# Designing a minibinder for a thioesterase domain-containing protein

The target is a thioesterase domain-containing protein from Cuniculiplasma.

Target sequence: MSPESRLRTLIESDNFMKNFKIEILSEKNGEVKLKIILEDRFMRMGDVVNGGIIAGLFDISGALSVFTIPDVFNAFTLSLNVTFLTPLTGDYCIITSRVNREGGRHAFIEMSIDDQSDNTVATAHGIWAISR

Starting binder: SWEAIEEILESNPDQFFALIMLYNYMKSKGVDPERAEEIIERARARLSDILSDSEDLSGEEREEMYRRSREIYQEFRREVEEQ

In silico complex, binder last:
Amino acid sequence: MSPESRLRTLIESDNFMKNFKIEILSEKNGEVKLKIILEDRFMRMGDVVNGGIIAGLFDISGALSVFTIPDVFNAFTLSLNVTFLTPLTGDYCIITSRVNREGGRHAFIEMSIDDQSDNTVATAHGIWAISR
Amino acid sequence: SWEAIEEILESNPDQFFALIMLYNYMKSKGVDPERAEEIIERARARLSDILSDSEDLSGEEREEMYRRSREIYQEFRREVEEQ
């Protein structure tokens, strides 16, 4: 089938990731673009997505971008820095994650979340440890 | 064929993480699908011996299964690299 089927298998087998309805829009070496369906249970008071959910989505997308690198066995989050720009609302969001720099044992990831109107609502950067 | 391999990996993804990663590696290296299928079948047999009935495992047991799974993955990855 397609390259996306291997990432879908990883998403469906992970106890945390499988709780989200994730559509893989594109995938290439070190980069993923995902569509995430926003559910009522993600909302905090005021009908906006909880900041913890947003941070969790960045952690998911960052890890998935590392897993697109061919000789990665596993990946572990070392740091994640999130900047919340505007509230996230609506029915879905788009997450883009890209490995900006890769060493033998670490990957540096840049990420953003856009709402359904193409407004960037949050950005993140982080470091993943790579197990080969 | 790659389709046959993908069906195996999708049928029980929780128990076959190391197989998924081995498949990803072989695909990235352009391994002949017939050879890749043979390697996956052997790796699956080895992993099944250590991953059977994972219910109610202690934290130490889960860590050991992870280590053994990674060792099996690395063993077969080296086989791919040498051939």
């Amino acid at each position: 089938m397609s390259p996306e089927s291997r990432l879908r298998t990883l998403i469906e087998s992970d106890n945390f990731m499988k709780n989200f309805k994730i559509e893989i829009l594109s995938e290439k070496n070190g980069e993923v673009k995902l569509k995430i369906i926003l559910e009522d249970r993600f909302m905090r008071m005021g009908d906006v997505v909880n900041g913890g959910i947003i941070a969790g989505l960045f952690d998911i997308s960052g890890a998935l971008s590392v897993f697109t690198i061919p000789d990665v066995f596993n990946a572990f989050t070392l740091s994640l820095n999130v900047t919340f720009l505007t509230p996230l609302t609506g029915d879905y969001c788009i997450i883009t994650s890209r490995v900006n720099r890769e060493g033998g044992r670490h990957a540096f990831i840049e990420m953003s979340i856009d709402d359904q109107s193409d407004n960037t609502v949050a950005t993140a950067h982080g470091i993943w440890a790579i197990s080969r | 064929s790659w389709e046959a391999i993908e069906e195996i990996l999708e049928s029980n993804p929780d128990q076959f993480f190391a197989l998924i990663m081995l498949y990803n590696y072989m695909k990235s290296k352009g391994v002949d699908p017939e050879r890749a299928e043979e390697i996956i079948e052997r790796a699956r047999a080895r992993l099944s011996d250590i991953l059977s009935d994972s219910e109610d495992l202690s934290g130490e047991e889960r860590e050991e299964m992870y280590r053994r799974s990674r060792e099996i993955y690395q063993e077969f990855r080296r086989e791919v690299e040498e051939q």

All structures and outcomes here are computed predictions, not laboratory measurements.

## Binder helices 2 and 4 around target Phe73

The first variant has glutamate in place of Arg70, on binder helix 4, and predicted affinity falls. In the parent, Arg70 lies against target Phe73 and hydrogen-bonds to Ser131 and the backbone of Arg132. Glutamate is shorter, oppositely charged and unable to donate such bonds, which may be why the variant cannot be placed reliably. The starting design remains the parent.

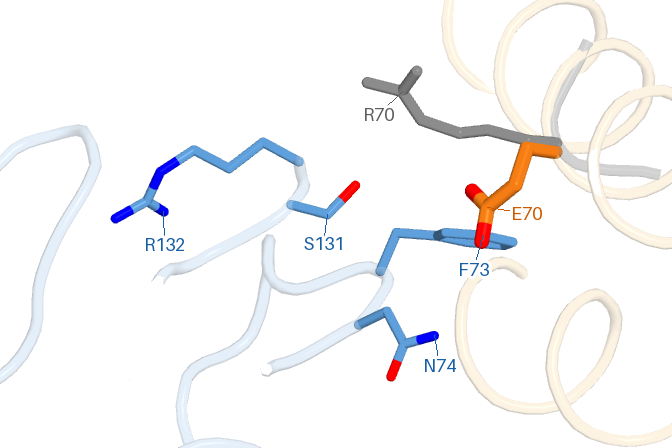
Glutamate (orange) in place of Arg70 (gray), overlaid on the parent's pose, with target Phe73, Asn74, Ser131 and Arg132 in blue. The close-ups each come from a single predicted structure, whose polar contacts are dashed; only those that persist from model to model count as bonds in the text.

With phenylalanine in place of Asp14 and tyrosine in place of Phe17, both on helix 2, predicted affinity is about the same. Tyr17 hydrogen-bonds to target Asn74 and the Phe73 backbone but gives up the old ring's contacts with Leu10 and Phe67, so gains and losses may cancel. Asp14 only grazes target Ser13, Phe14 finds no lasting partner, and binder Pro13 loses touch with that serine. Neither mutation is kept.

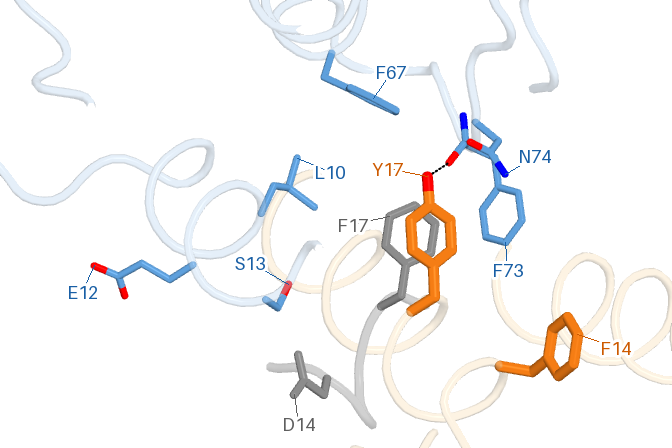
Tyrosine in place of Phe17 and phenylalanine in place of Asp14, with target Leu10, Ser13, Phe67, Phe73 and Asn74.

Threonine in place of Ile20, together with histidine in place of Tyr25, is disfavored by the calculation. On the parent's helix 2, Ile20 rests against target Thr9 and Leu10, and Tyr25 against target Asp71. Smaller, more polar side chains may cover these surfaces less well, but the variant's pose is uncertain and the two effects cannot be separated.

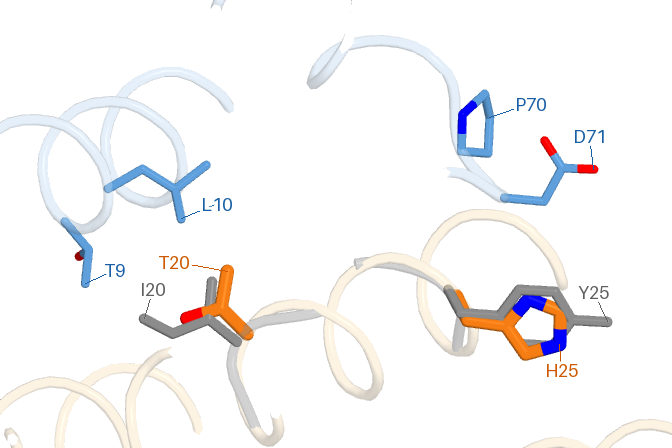
Threonine in place of Ile20 and histidine in place of Tyr25, overlaid on the parent's pose, with target Thr9, Leu10, Pro70 and Asp71.

Next come phenylalanine in place of Leu9 and leucine in place of the binder's Tyr73, and the modelled interaction gets weaker. Leu9, on helix 1, only brushes target Thr9, whereas Tyr73, on helix 4, meets the ring of target Phe73. No dependable pose shows what the new residues do, and the pair is dropped.

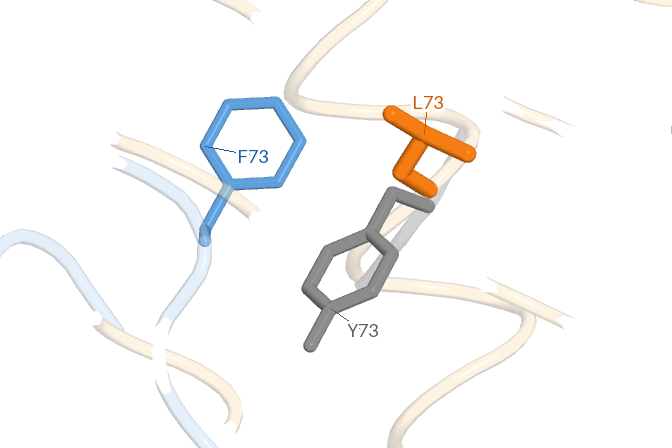
Leucine in place of binder Tyr73, from the double variant overlaid on the parent's pose, with target Phe73.

Leucine in place of Tyr73, on its own, is expected to reduce affinity. The binder again has no clear placement, so this mutation does harm without any change at position 9. Leucine is still hydrophobic, which suggests that target Phe73 is better served by the reach and flat face of an aromatic ring. Tyrosine stays.

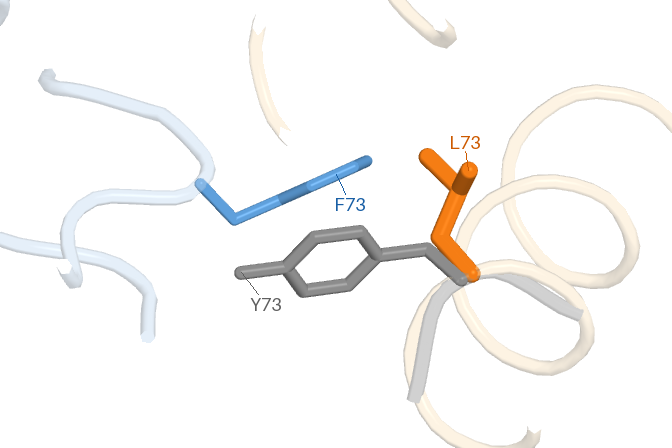
Leucine alone in place of binder Tyr73, overlaid on the parent's pose, beside target Phe73.

Combining glutamine in place of Met21 with glutamate in place of Arg70 lowers predicted affinity. The parent's Met21 reaches from helix 2 to target Phe67 and Phe73; the variant's contacts are uncertain. Because Glu70 is already disfavored alone, this discarded pair says little about glutamine.

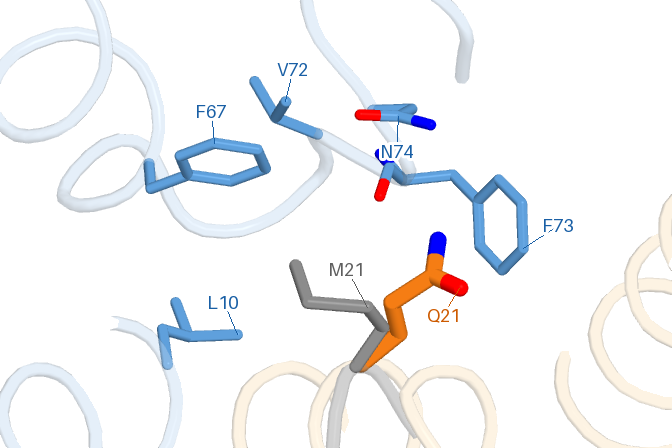
Glutamine in place of Met21, overlaid on the parent's pose, with target Leu10, Phe67, Val72, Phe73 and Asn74.

## Along helix 2, from target Ser13 to Pro70

Lysine in place of Pro13 and methionine in place of Arg77 leave the modelled interaction about as strong as before. Pro13, on helix 2, touches target Ser13, while Arg77, on helix 4, just reaches target Asp71 and Arg132. Neither replacement holds a contact, although binder Lys27 now meets target Arg6. The old contacts seem to matter little in this parent, which is retained.

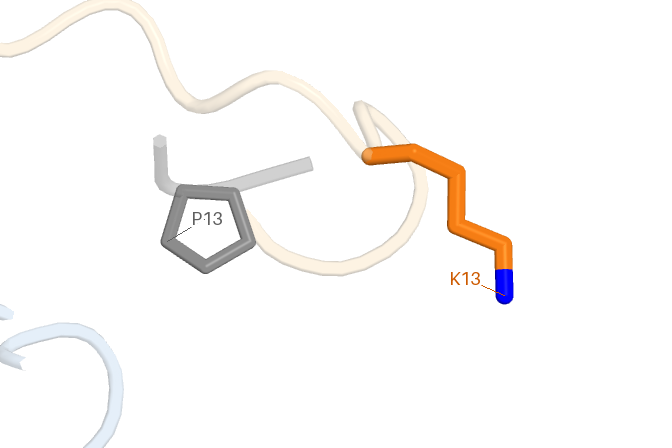
Lysine in place of Pro13, with the parent binder overlaid on the variant's pose.

Asparagine in place of Ser28 makes no clear difference to predicted affinity. The serine, on helix 2, sits against target Pro70, and the longer amide instead hydrogen-bonds to target Arg6. An exposed hydrogen bond competes with water, so this may be an even trade. It is not carried forward.

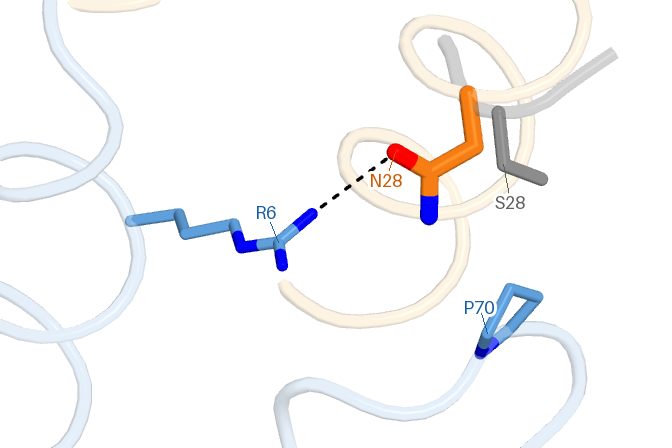
Asparagine in place of Ser28, with target Arg6 and Pro70.

A variant with methionine in place of Phe17 and alanine in place of Met21 is expected to bind more weakly. In the parent, Phe17 nestles among target Leu10, Phe67, Phe73 and Asn74, and Met21 shares the same phenylalanines. Losing a ring and most of the neighboring side chain probably leaves this hydrophobic patch poorly covered, though there is no reliable pose to confirm it.

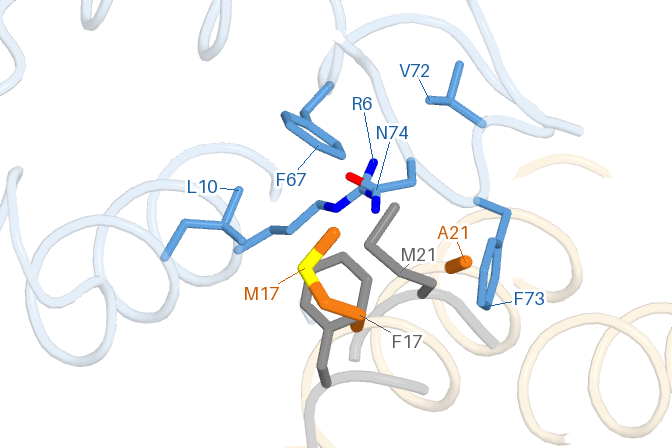
Methionine in place of Phe17 and alanine in place of Met21, with target Arg6, Leu10, Phe67, Phe73 and Asn74.

Tyrosine in place of Leu9, paired with isoleucine in place of Met21, weakens the modelled interaction. Isoleucine branches near the backbone and may fit target Phe67 and Phe73 less readily than flexible methionine. Alternatively, tyrosine may be too bulky near target Thr9. The uncertain pose leaves both possibilities open, and the parent stands.

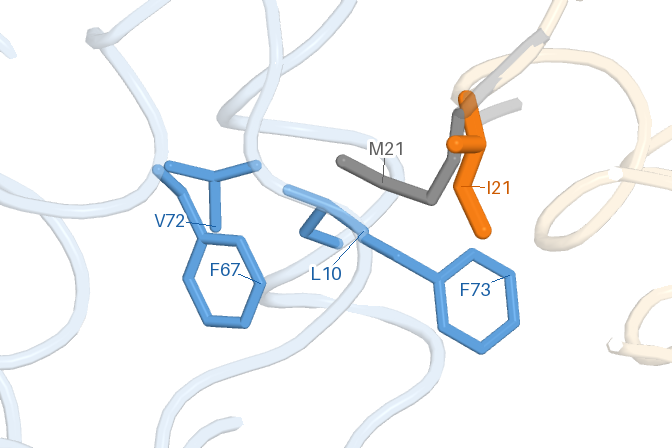
Isoleucine in place of Met21, overlaid on the parent's pose, with target Leu10, Phe67, Val72 and Phe73.

With alanine in place of Ser28, predicted affinity rises. Alanine keeps the contact with target Pro70 and adds target Arg6. Binder Lys27 also meets Arg6, while binder Pro13 parts from target Ser13. A methyl group plausibly suits the proline ring and the arginine's hydrocarbon stem, with no hydroxyl to strip of water. This variant becomes the parent.

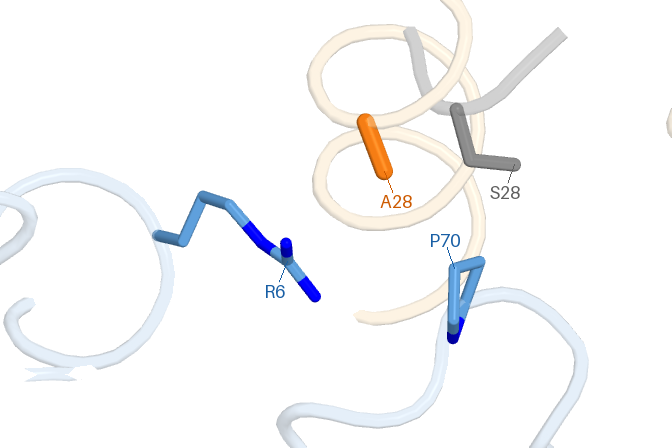
Alanine in place of Ser28, with target Arg6 and Pro70.

## The target's N-terminal loop and helix

Phenylalanine in place of both Asn24 and Tyr66 is strongly disfavored by the calculation. In the parent, Asn24 on helix 2 touches target Arg6, and Tyr66 on helix 4 leans on target Phe73 while hydrogen-bonding to Asn74. Phe66 lacks the hydroxyl for that bond, which is one possible cause, but the variant has no trustworthy pose and neither mutation is isolated.

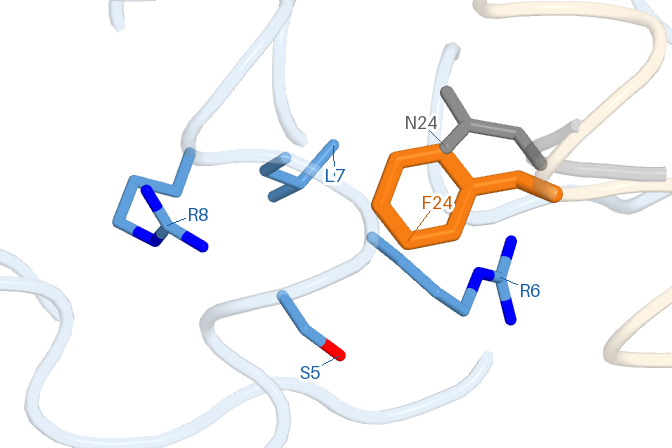
Phenylalanine in place of Asn24, overlaid on the parent's pose, with target Ser5, Arg6, Leu7 and Arg8.

With serine in place of Leu9 and asparagine in place of Phe17, predicted affinity falls sharply. The binder finds no convincing position, and both mutations are dropped. Since Leu9 hardly reaches target Thr9, the likelier cause is a small polar amide replacing the ring that covers target Leu10, Phe67 and Phe73, though serine may contribute.

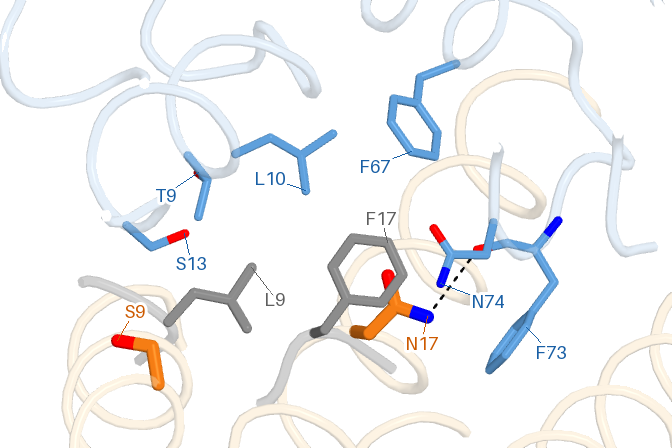
Asparagine in place of Phe17 and serine in place of Leu9, with target Thr9, Leu10, Ser13, Phe67, Phe73 and Asn74.

Lysine in place of both Glu6 and Gln74 is neither favored nor disfavored by the calculation. On helix 1, position 6 exchanges a glancing contact with target Ser5 for equally faint ones with Thr9 and Glu12. On helix 4, Gln74's hydrogen bond to the backbone of target Arg132 gives way to a light touch, suggesting that the bond is dispensable. The parent is unchanged.

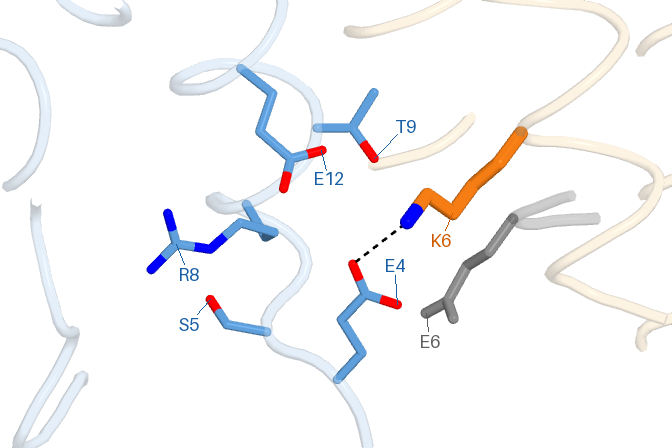
Lysine in place of Glu6, with target Glu4, Ser5, Arg8, Thr9 and Glu12.

Lysine in place of Leu9, along with phenylalanine in place of Asn24, makes the modelled interaction much stronger. Where Asn24 meets only target Arg6, the broad ring lies along Pro3, Glu4, Ser5 and Arg6. Lys9 settles against target Ser13, replacing leucine's faint contact with Thr9. The pose shifts: binder Trp2 gains target Met1, Ser2 and Pro3, and binder Glu10 moves clear of the like-charged target Glu12. Meanwhile, binder Ile20 and Lys27 lose target Leu10 and Arg6, respectively.

Wider coverage of the target's N-terminus probably contributes, but the gain belongs to the pair, and both mutations enter the parent. Since Phe24 is accommodated here, its earlier poor showing may reflect the accompanying Phe66 or the absence of Lys9.

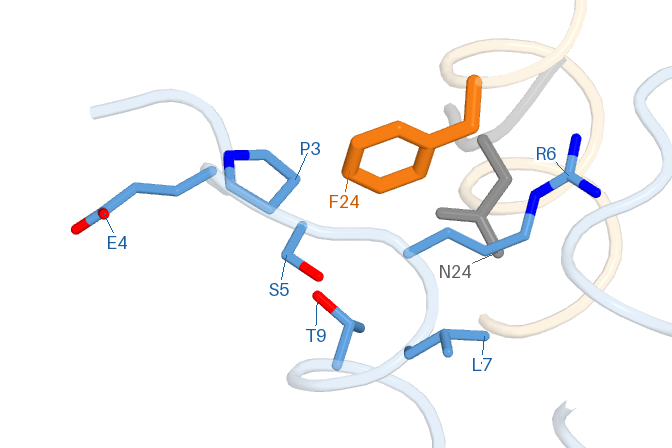
Phenylalanine in place of Asn24, with target Pro3, Glu4, Ser5, Arg6, Leu7 and Thr9.

## From target Arg6 across Phe73 to the C-terminus

Valine in place of Ile5 and glutamine in place of Met21 are together expected to enhance affinity. Position 5, on helix 1, makes no lasting target contact before or after. Met21 touches target Arg6, Phe67 and Phe73; glutamine gives up Phe67, stays against Phe73, and hydrogen-bonds to Arg6 and the Phe73 backbone. Binder Phe16 also gains target Ser13, while binder Tyr25 loses target Pro70. Glutamine offers similar reach with a polar tip that finds partners, a plausible explanation, although valine's share is unknown. Both mutations are kept.

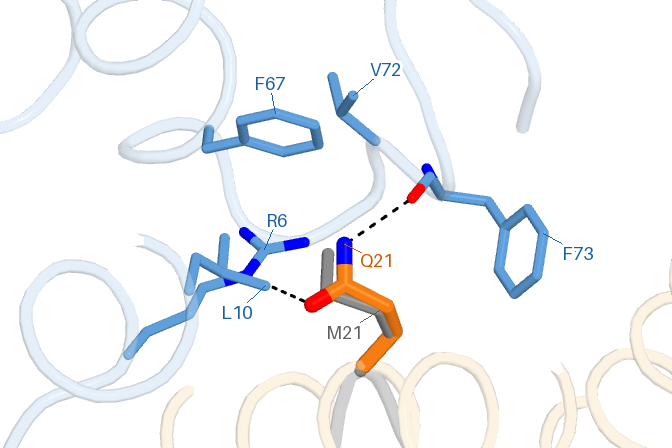
Glutamine in place of Met21, with target Arg6, Leu10, Phe67, Val72 and Phe73.

Glutamine in place of Phe24 makes the modelled interaction far weaker. It retains target Arg6 but loses Pro3, Glu4 and Ser5. Farther away, binder Phe16 leaves target Ser13, and binder Arg77 loses its salt bridge to target Asp71. This single mutation shows the importance of Phe24 in this parent, where its ring may steady the whole pose. Phenylalanine stays.

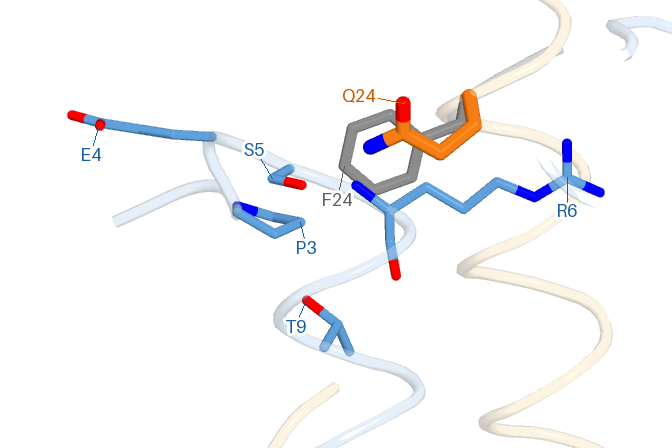
Glutamine in place of Phe24, with target Pro3, Glu4, Ser5, Arg6 and Thr9.

Glutamate in place of Arg70, with lysine in place of Arg77, is expected to hurt greatly. Glu70 still touches target Phe73 but lacks the hydrogen bonds to Ser131 and the Arg132 backbone. Lys77 keeps the salt bridge to target Asp71, loses arginine's other contacts there, and hydrogen-bonds to the Arg132 backbone. Binder Glu81 also ends up near Asp71, where like charges may repel. The result agrees with that for Glu70 alone, though lysine may add to the loss. Neither is kept.

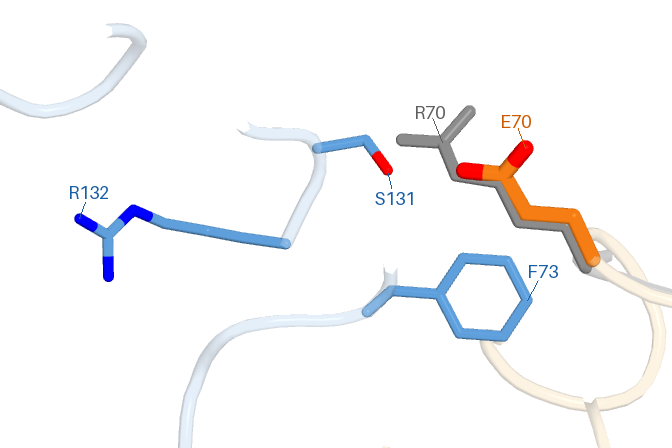
Glutamate in place of Arg70, with target Phe73, Ser131 and Arg132.

## The interface as a whole

The best design carries valine in place of Ile5, lysine in place of Leu9, glutamine in place of Met21, phenylalanine in place of Asn24 and alanine in place of Ser28. Its interface is confidently modelled, and its predicted affinity is far above that of the starting binder.

Final binder: SWEAVEEIKESNPDQFFALIQLYFYMKAKGVDPERAEEIIERARARLSDILSDSEDLSGEEREEMYRRSREIYQEFRREVEEQ

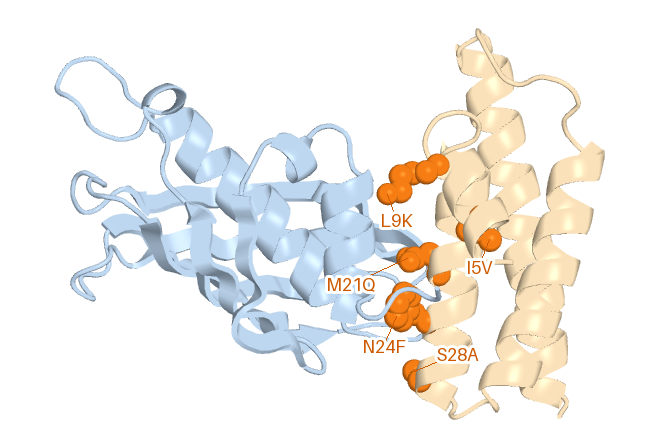
The final complex, with the target pale blue, the binder pale orange and side chains that differ from the start as orange spheres.

The predictions favor a binder that surrounds target Phe73 with aromatic side chains: Phe17, which also covers target Leu10 and Phe67, Tyr73, and Tyr66, which also hydrogen-bonds to target Asn74. Beside these, they favor arginine at position 70, donating hydrogen bonds to the target's C-terminal residues. Binder Arg77 pairs with target Asp71, though its contribution is not isolated.

Toward the target's N-terminus, they favor a broad ring at binder position 24, in the company of Lys9, and a small nonpolar residue at 28 against target Pro70. Position 21 appears to suit a long side chain unbranched near the backbone, with glutamine able to link target Arg6 to the Phe73 backbone.

Binder positions 6, 13, 14 and 74 tolerate the changes tried. The clearest things to avoid are glutamate at 70, leucine at 73 and glutamine at 24. On the less direct evidence of paired mutations, the predictions also disfavor losing the ring at 17, alanine or isoleucine at 21, smaller polar residues at 20 and 25, and removing the hydroxyl at 66.